# Mutating an antibody Fv against a DPANN plasmid stabilization protein

Target, a plasmid stabilization protein from the DPANN group (possibly one domain): MYEIFLQPPAEHFIKNLIKEKQKKILDKIEELSENPQKGHELLGRLKGLRSLRIDTYRVIYKIKSAKLIVYVLSVGNRGNVYSKNIQNP

Starting Fv, with heavy (HC) and light (LC) chains each numbered sequentially: VH: QVQLVQSGSEVKKPGASVKVSCKASGYTFTKYYISWVRQAPGQGLEWMGWINTNNGNTKYGNNLQGRVTVTTDTSTATAYMEVRSLTSDDTAVYYCARTNNKRFSKGIDVWGQGTLVTVSS VL: DVVMTQSPLSLPVTLGQPASISCRSSQSLTYLNLFDDLNWFQQRPGQSPRRLIYKADDRASGVPDRFSGSGSGTTFTLKISRVEAEDVGIYYCMQVLQLPYTFGQGTKVEIK

Computed backbone of the complex, before any changes:
């Protein structure tokens, strides 16, 4: 089971949503603890990262398999989440 | 149906030990922690400790360190708690409790029926 | 250890009326400014506890909507909007921010 860490950009985006949407997004992110491969792999500039779809939102994350860690790097609307400057730890 | 079924009540003398079993069913045993919580008669709840059923790692509360050992048998989906060197202050109902340690849903979500342990001379 | 303090310890209520139980923690339970690591439990007479609320305000599955949690930081409230006879029992808050997990002393709810 993977431990999940929200990075500040992801935390900030989720915090600004209404409670119902926060709960939906956090519940879906938590599924990554058992199935971190659930999102699809990203290419190009974001190679090595994954994207999880939740309605119109996208969760950009990275798997650290050796440490059993998932870093949630960013959350945003699908129309602009991929253009953000995503800090990759 | 998620269920935790504990062993029956016990009467012990001071200085003895007690071992309580907790049989889990209706879910994947290794995906959740098991906590042990006790309640002295007419009193509140005290978290005694827990075990990570996946790797066997334990943590204990401060008031019972050294006298409590929790273990599991994953082949039977059963958790155990042993309390040694019993005193009359250990008379309580002992609960096992399925505990979620996932970041966004932490807490106890299923309780066993409880096991009364009476310590009397 | 995080100390949890409930008030009142005894709460006589009238059927059909609201009830409110307070819980304070000795330190903030807020996680990353998103939610609070607080559970609420109900223990009916002669029964095991059951979870009502987690994350301070999220109702557990199967819990009636007359139960609600609120608060943040160090101060939390459990409310019952219309008390029913089955709501008699002892209510506990529990912090899950850090080990050891700790409970409040309990609030006994009984019908007047």
């Amino acid at each position: 089971m993977y431990e999940i860490f929200l990075q500040p950009p992801a935390e900030h985006f989720i915090k600004n949503l209404i409670k119902e949407k926060q709960k939906k997004i956090l519940d879906k992110i938590e599924e990554l603890s058992e199935n971190p491969q659930k999102g699809h792999e990203l290419l190009g500039r974001l190679k090595g990262l994954r994207s999880l779809r939740i309605d119109t939102y996208r969760v950009i994350y990275k798997i650290k398999s050796a440490k059993l860690i998932v870093y949630v790097l960013s959350v945003g609307n699908r129309g602009n989440v991929y253009s953000k400057n995503i800090q990759n730890p | 149906q998620v269920q935790l079924v504990q062993s029956g009540s016990e009467v012990k003398k001071p200085g003895a030990s007690v071992k309580v079993s907790c049989k889990a069913s209706g879910y994947t045993f290794t995906k959740y922690y098991i906590s042990w919580v006790r309640q002295a008669p007419g009193q509140g709840l005290e978290w005694m400790g827990w075990i990570n059923t996946n790797n066997g790692n334990t943590k204990y509360g401060n008031n019972l360190q050294g006298r409590v050992t929790v273990t599991t048998d994953t082949s039977t989906a059963t958790a155990y708690m042993e309390v040694r060197s019993l005193t009359s202050d250990d008379t309580a109902v002992y609960y096992c409790a399925r505990t979620n340690n996932k970041r966004f849903s932490k807490g106890i979500d299923v309780w066993g029926q409880g096991t009364l342990v009476t310590v009397s001379s | 250890d995080v100390v949890m303090t409930q008030s009142p310890l005894s709460l006589p209520v009238t059927l059909g009326q609201p009830a409110s139980i307070s819980c304070r923690s000795s330190q903030s339970l807020t996680y990353l400014n998103l939610f609070d690591d607080l559970n609420w439990f109900q223990q009916r007479p002669g029964q095991s506890p059951r979870r009502l609320i987690y994350k301070a305000d999220d109702r557990a599955s199967g819990v009636p909507d007359r139960f609600s949690g609120s608060g943040s930081g160090t101060t939390f409230t459990l409310k019952i909007s219309r008390v029913e006879a089955e709501d008699v029992g002892i209510y506990y808050c529990m912090q899950v921010l850090q080990l050891p997990y700790t409970f409040g002393q309990g609030t006994k709810v009984e019908i007047k």

All structures and binding effects here come from computation, not experiment.

## HC Lys102→Thr + LC Leu32→Tyr + LC Asn33→Tyr

Problem: HC Lys102 (CDR-H3) packs against target Glu30 and salt-bridges Glu34. In CDR-L1, Leu32 grazes target Glu11 and Asn33 grazes Lys15. Which direction does predicted binding move with these mutations?

Solution: Downward, with no reliable pose. Threonine cannot form the salt bridge, a plausible cost, though the tyrosines may also contribute.

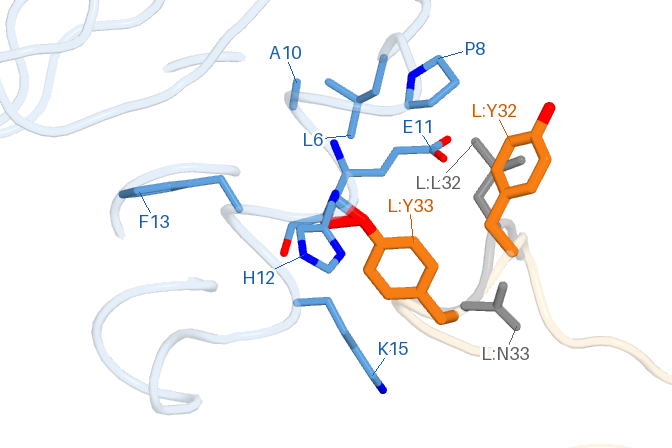
LC Leu32→Tyr + Asn33→Tyr near target Glu11 and Lys15, with old side chains gray, new ones orange and target residues blue. The close-ups each come from a single predicted structure, whose polar contacts are dashed; some don't hold up in repeat predictions, and the text doesn't count them.

## LC Leu32→Gly + LC Phe35→Glu + LC Asp57→Thr

Problem: Leu32 brushes target Glu11, while Phe35 (CDR-L1) and Asp57 (CDR-L2) lack steady contacts. Hypothetically, would this variant bind worse or better?

Solution: Worse, by prediction, and its placement is uncertain. Losing two hydrophobic side chains might unsettle CDR-L1.

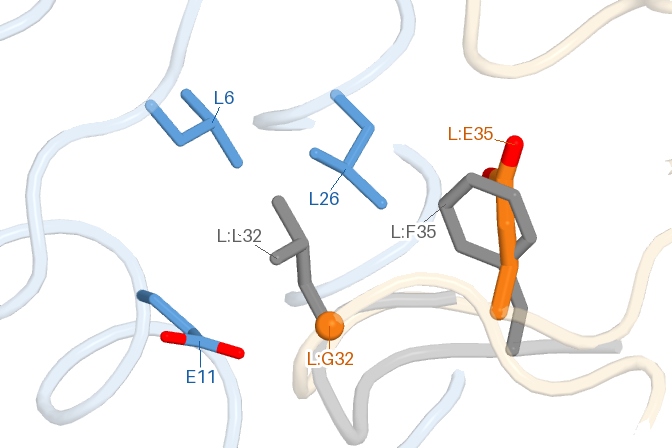
LC Leu32→Gly + Phe35→Glu, overlaid on the earlier pose, with target Leu6, Glu11 and Leu26.

## HC Ser105→Tyr + LC Asn33→Trp + LC Asp58→Ser

Problem: HC Ser105 (CDR-H3) and LC Asp58 (CDR-L2) have no steady partners, and LC Asn33 skims target Lys15. Would these mutations likely compromise the binder's hold?

Solution: Unlikely; the predicted hold stays about the same, in a different pose. Tyr105 rests against target Lys23. Trp33 packs against target Glu11, Ile14, Lys15 and Gln22, hydrogen-bonding to the last. Ser58 stays unengaged. Added contacts need not improve a design.

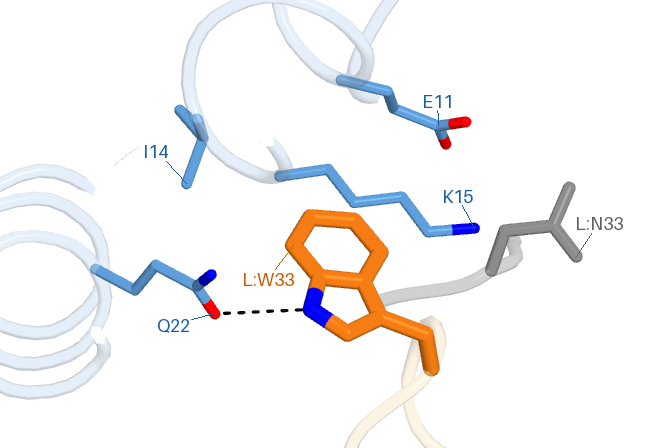
LC Asn33→Trp with target Glu11, Ile14, Lys15 and Gln22.

## HC Arg103→Lys + HC Phe104→Asn + LC Leu32→Asn

Problem: In CDR-H3, Arg103 grazes target Ile4 and Glu30, and Phe104 lies against Leu26 and Glu30. LC Leu32 brushes target Glu11. Which way does predicted binding move?

Solution: Downward, without a dependable pose. Two hydrophobic side chains turn polar, but no single mutation can be blamed.

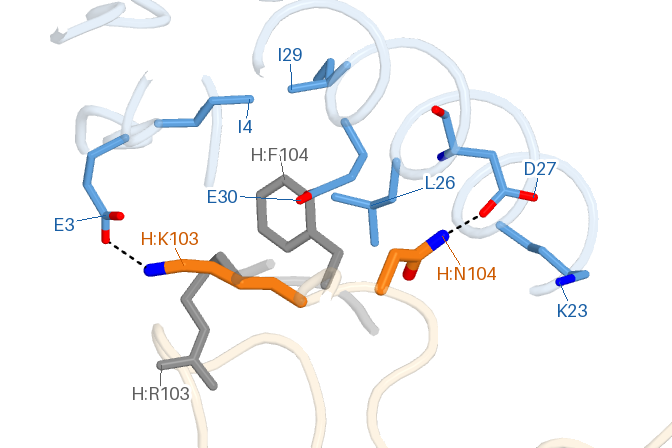
HC Arg103→Lys + Phe104→Asn near target Ile4, Leu26 and Glu30.

## HC Asn54→Gln

Problem: Asn54 (CDR-H2) makes no lasting target contact. Hypothetically, would a longer amide make binding worse or better?

Solution: Neither, the prediction suggests. Gln54 hydrogen-bonds to the backbone of target Met1, and HC Ser105 to target Glu30. Such bonds may merely replace bonds to water.

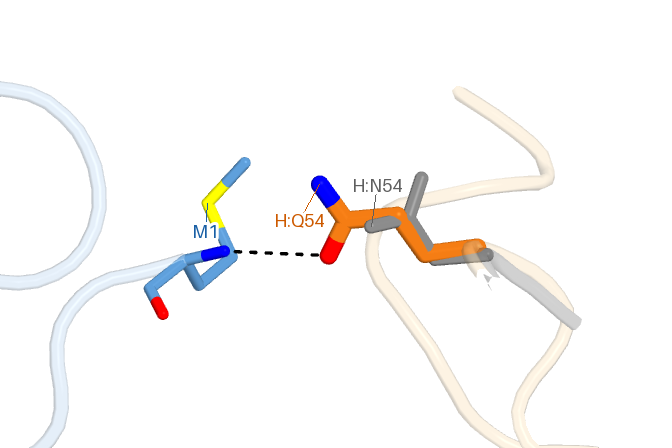
HC Asn54→Gln with target Met1.

## LC Asn33→Ala

Problem: Asn33 only skims target Lys15. Would alanine likely compromise the hold?

Solution: Yes, the predicted hold weakens, and no trustworthy pose emerges. So light a contact does not explain this; the polar side chain may help shape the loop.

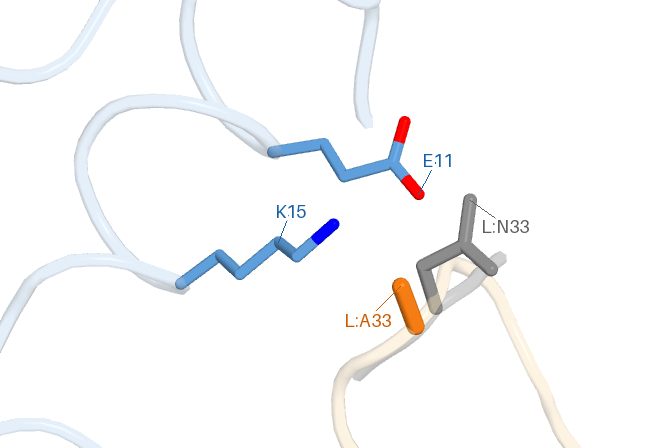
LC Asn33→Ala, overlaid on the earlier pose, with target Glu11 and Lys15.

## HC Phe104→Tyr + LC Phe35→Tyr + LC Tyr54→Phe

Problem: HC Phe104 packs against target Leu26 and Glu30. LC Phe35 and framework Tyr54 have no steady partners. Where does predicted binding go?

Solution: Downward, with the pose unresolved. Each mutation only adds or removes a hydroxyl, and the contacts do not reveal which matters.

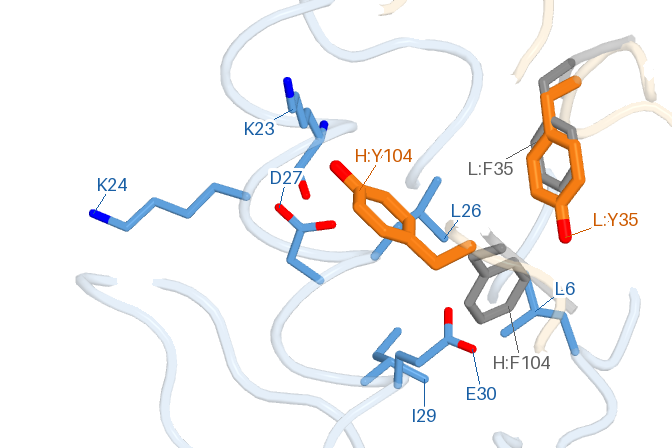
HC Phe104→Tyr + LC Phe35→Tyr, overlaid on the earlier pose, near target Leu26 and Glu30.

## HC Phe104→Ser

Problem: The Phe104 ring rests on target Leu26 and Glu30. Hypothetically, would serine make binding worse or better?

Solution: Neither; predicted binding is about level. Ser104 just brushes target Glu30, while LC Leu32 now packs against target Leu26 and makes a backbone hydrogen bond with Gln22. The light chain seems to compensate for the ring.

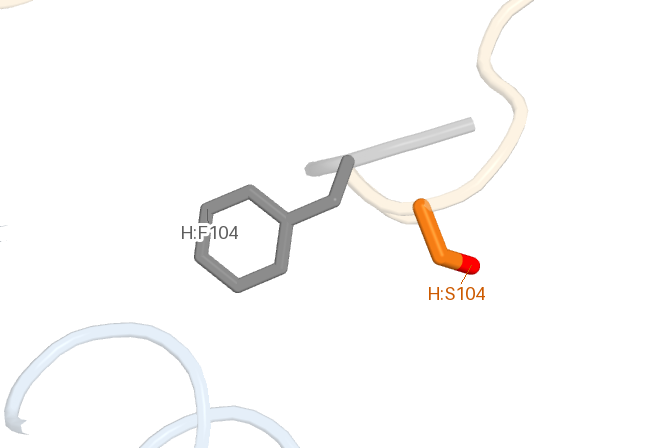
HC Phe104→Ser, with the old binder overlaid on the new pose and no target residue near enough to draw.

## HC Lys31→Ser + LC Leu32→Ile + LC Lys55→Ser

Problem: HC Lys31 (CDR-H1) salt-bridges target Glu34, LC Leu32 grazes target Glu11, and LC Lys55 (CDR-L2) lacks steady contact. Would this variant likely compromise the hold?

Solution: Yes, according to the prediction, which finds no convincing pose. Losing the charge facing Glu34 is a possible cause, though it is not isolated.

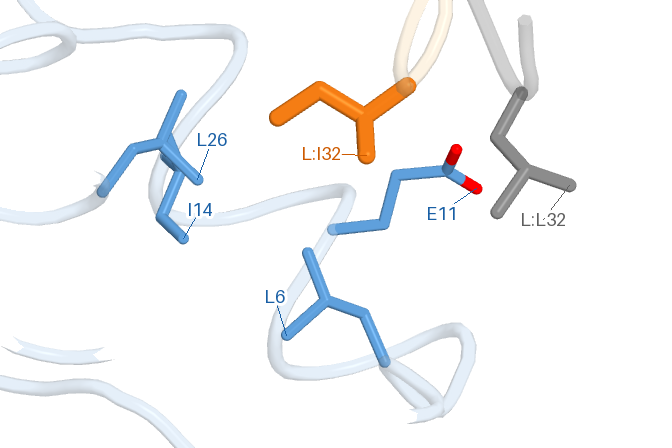
LC Leu32→Ile with target Leu6, Glu11, Ile14 and Leu26.

## HC Phe104→Ala + HC Ser105→Asp + LC Asn33→Leu

Problem: HC Phe104 contacts target Leu26 and Glu30, HC Ser105 has no steady partner, and LC Asn33 skims target Lys15. Which direction does predicted binding take?

Solution: Downward, with an uncertain pose. Since serine is tolerated at 104, ring loss alone is a weak explanation. Asp105 might repel target Glu30, or nonpolar Leu33 may fare like alanine.

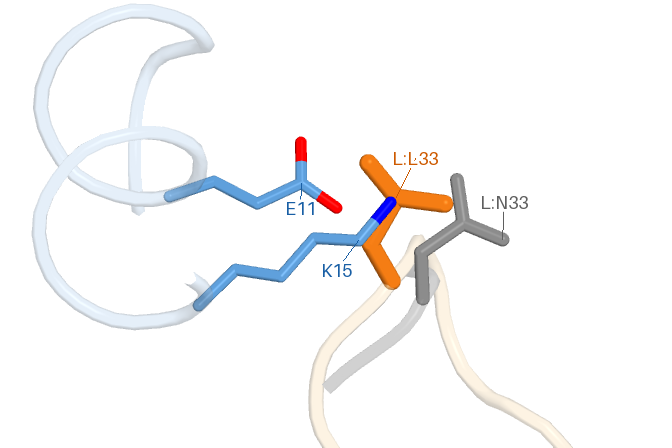
LC Asn33→Leu, overlaid on the earlier pose, with target Glu11 and Lys15.

## HC Phe104→Pro + LC Asn33→Arg + LC Tyr54→Arg

Problem: HC Phe104 lies against target Leu26 and Glu30, LC Asn33 brushes target Lys15, and LC Tyr54 lacks steady contact. Hypothetically, is this variant worse or better?

Solution: Worse, as modelled, with no settled pose. Proline could distort CDR-H3, and the arginines could be repelled by target lysines.

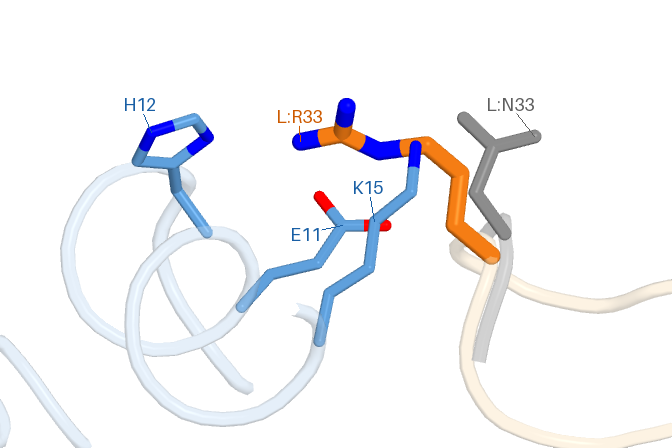
LC Asn33→Arg, overlaid on the earlier pose, with target Glu11, His12 and Lys15.

## LC Leu32→Lys

Problem: Leu32 makes only glancing contact with target Glu11. Would lysine likely compromise the hold?

Solution: Unlikely; the predicted hold tightens greatly, and this variant becomes the running best. Lys32 packs against Glu11. Elsewhere, hydrogen bonds join HC Ser105 to target Glu30 and LC Tyr54 to target Lys23. A long, positive side chain probably suits the acidic Glu11, although no salt bridge is modelled.

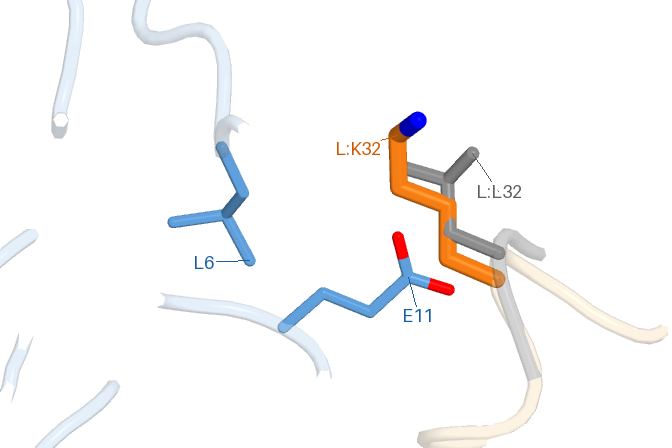
LC Leu32→Lys with target Leu6 and Glu11.

## HC Asn57→Glu + LC Asn33→Ser + LC Asp57→Asn

Problem: In the running best, HC Asn57 (CDR-H2) has no steady partner, LC Asn33 grazes target Glu11 and Lys15, and LC Asp57 salt-bridges target Lys19. Which way does predicted binding move?

Solution: Upward, so all three mutations join Lys32 in the running best. LC Ser33 hydrogen-bonds to Glu11. LC Asn57 hydrogen-bonds to Lys19, while LC Asp58 takes over the salt bridge. HC Glu57 stays unengaged. This polar network may explain the gain, but credit cannot be divided.

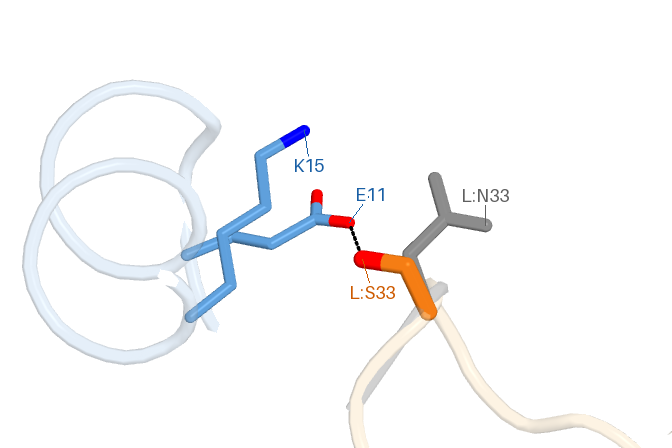
LC Asn33→Ser with target Glu11 and Lys15.

## LC Tyr31→Phe + LC Lys32→Asn + LC Tyr54→Arg

Problem: Tyr31 (CDR-L1) brushes target Leu6, Lys32 packs against target Glu11, and Tyr54 hydrogen-bonds to target Lys23. Hypothetically, would these mutations make binding worse or better?

Solution: Far worse, by prediction. Phe31 has no steady contact, Asn32 hydrogen-bonds to the Leu6 backbone, and Arg54 sits near the like-charged Lys23. LC Asn57 and Asp58 both lose target Lys19. Repulsion and the loss of Lys32 probably both contribute.

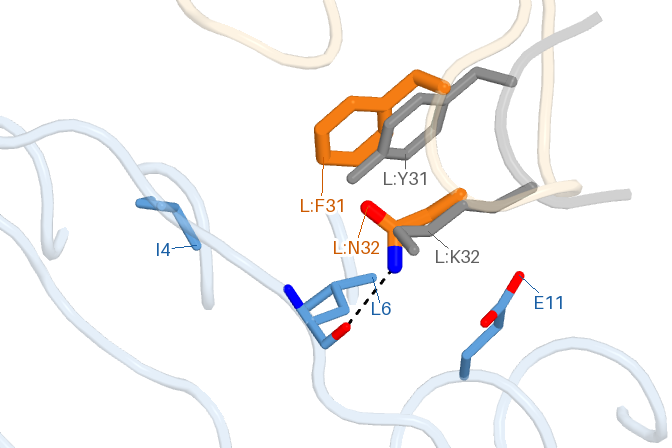
LC Tyr31→Phe + Lys32→Asn with target Ile4, Leu6 and Glu11.

## HC Ser105→Lys

Problem: Ser105 hydrogen-bonds to target Glu30 in the running best. Would lysine likely compromise the hold?

Solution: Yes, the predicted hold weakens sharply. Lys105 salt-bridges target Asp27, but gives up the Glu30 bond and approaches target Lys23. That loss and the repulsion apparently outweigh the new pairing.

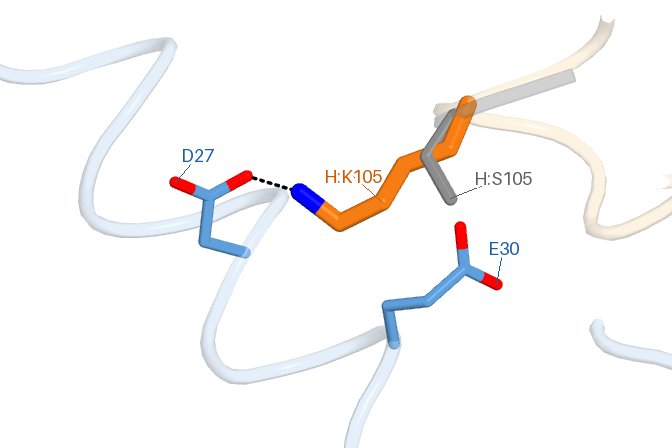
HC Ser105→Lys with target Asp27 and Glu30.

## The overall best design

The best design carries HC Asn57→Glu + LC Leu32→Lys + LC Asn33→Ser + LC Asp57→Asn. It is predicted to bind far better than the start, through a confidently modelled interface.

Final sequence: VH: QVQLVQSGSEVKKPGASVKVSCKASGYTFTKYYISWVRQAPGQGLEWMGWINTNNGETKYGNNLQGRVTVTTDTSTATAYMEVRSLTSDDTAVYYCARTNNKRFSKGIDVWGQGTLVTVSS VL: DVVMTQSPLSLPVTLGQPASISCRSSQSLTYKSLFDDLNWFQQRPGQSPRRLIYKANDRASGVPDRFSGSGSGTTFTLKISRVEAEDVGIYYCMQVLQLPYTFGQGTKVEIK

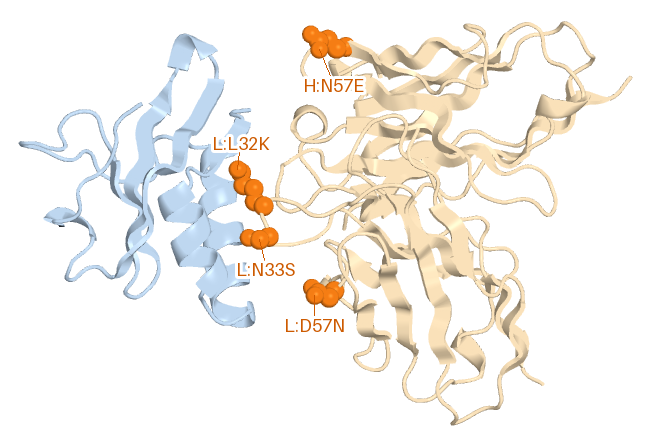
The final complex, with the target pale blue, the binder pale orange and mutated side chains as orange spheres.

## What this target wants

The predictions favor matching the charges along the target's helices. Target Glu34 pairs with HC Lys31 and Lys102, while Glu30 takes hydrogen bonds from HC Ser105 and the CDR-H3 backbone. Target Glu11 suits lysine at LC 32, the clearest single gain, beside a small hydrogen-bond donor at LC 33. Target Lys19 and Lys23 suit polar or acidic partners: LC Asn57 and Asp58 for the first, LC Tyr54 for the second.

Hydrophobic side chains complete the interface. HC Phe104 covers target Ile4, Leu6, Leu26 and Ile29, although serine is tolerated there in the starting design. LC Leu34 meets target Ile14 and Lys15, and LC Phe35 meets Leu26.

The predictions disfavor positive charge near target Lys23, alanine at LC 33 and, less certainly, removing the lysines that face Glu34.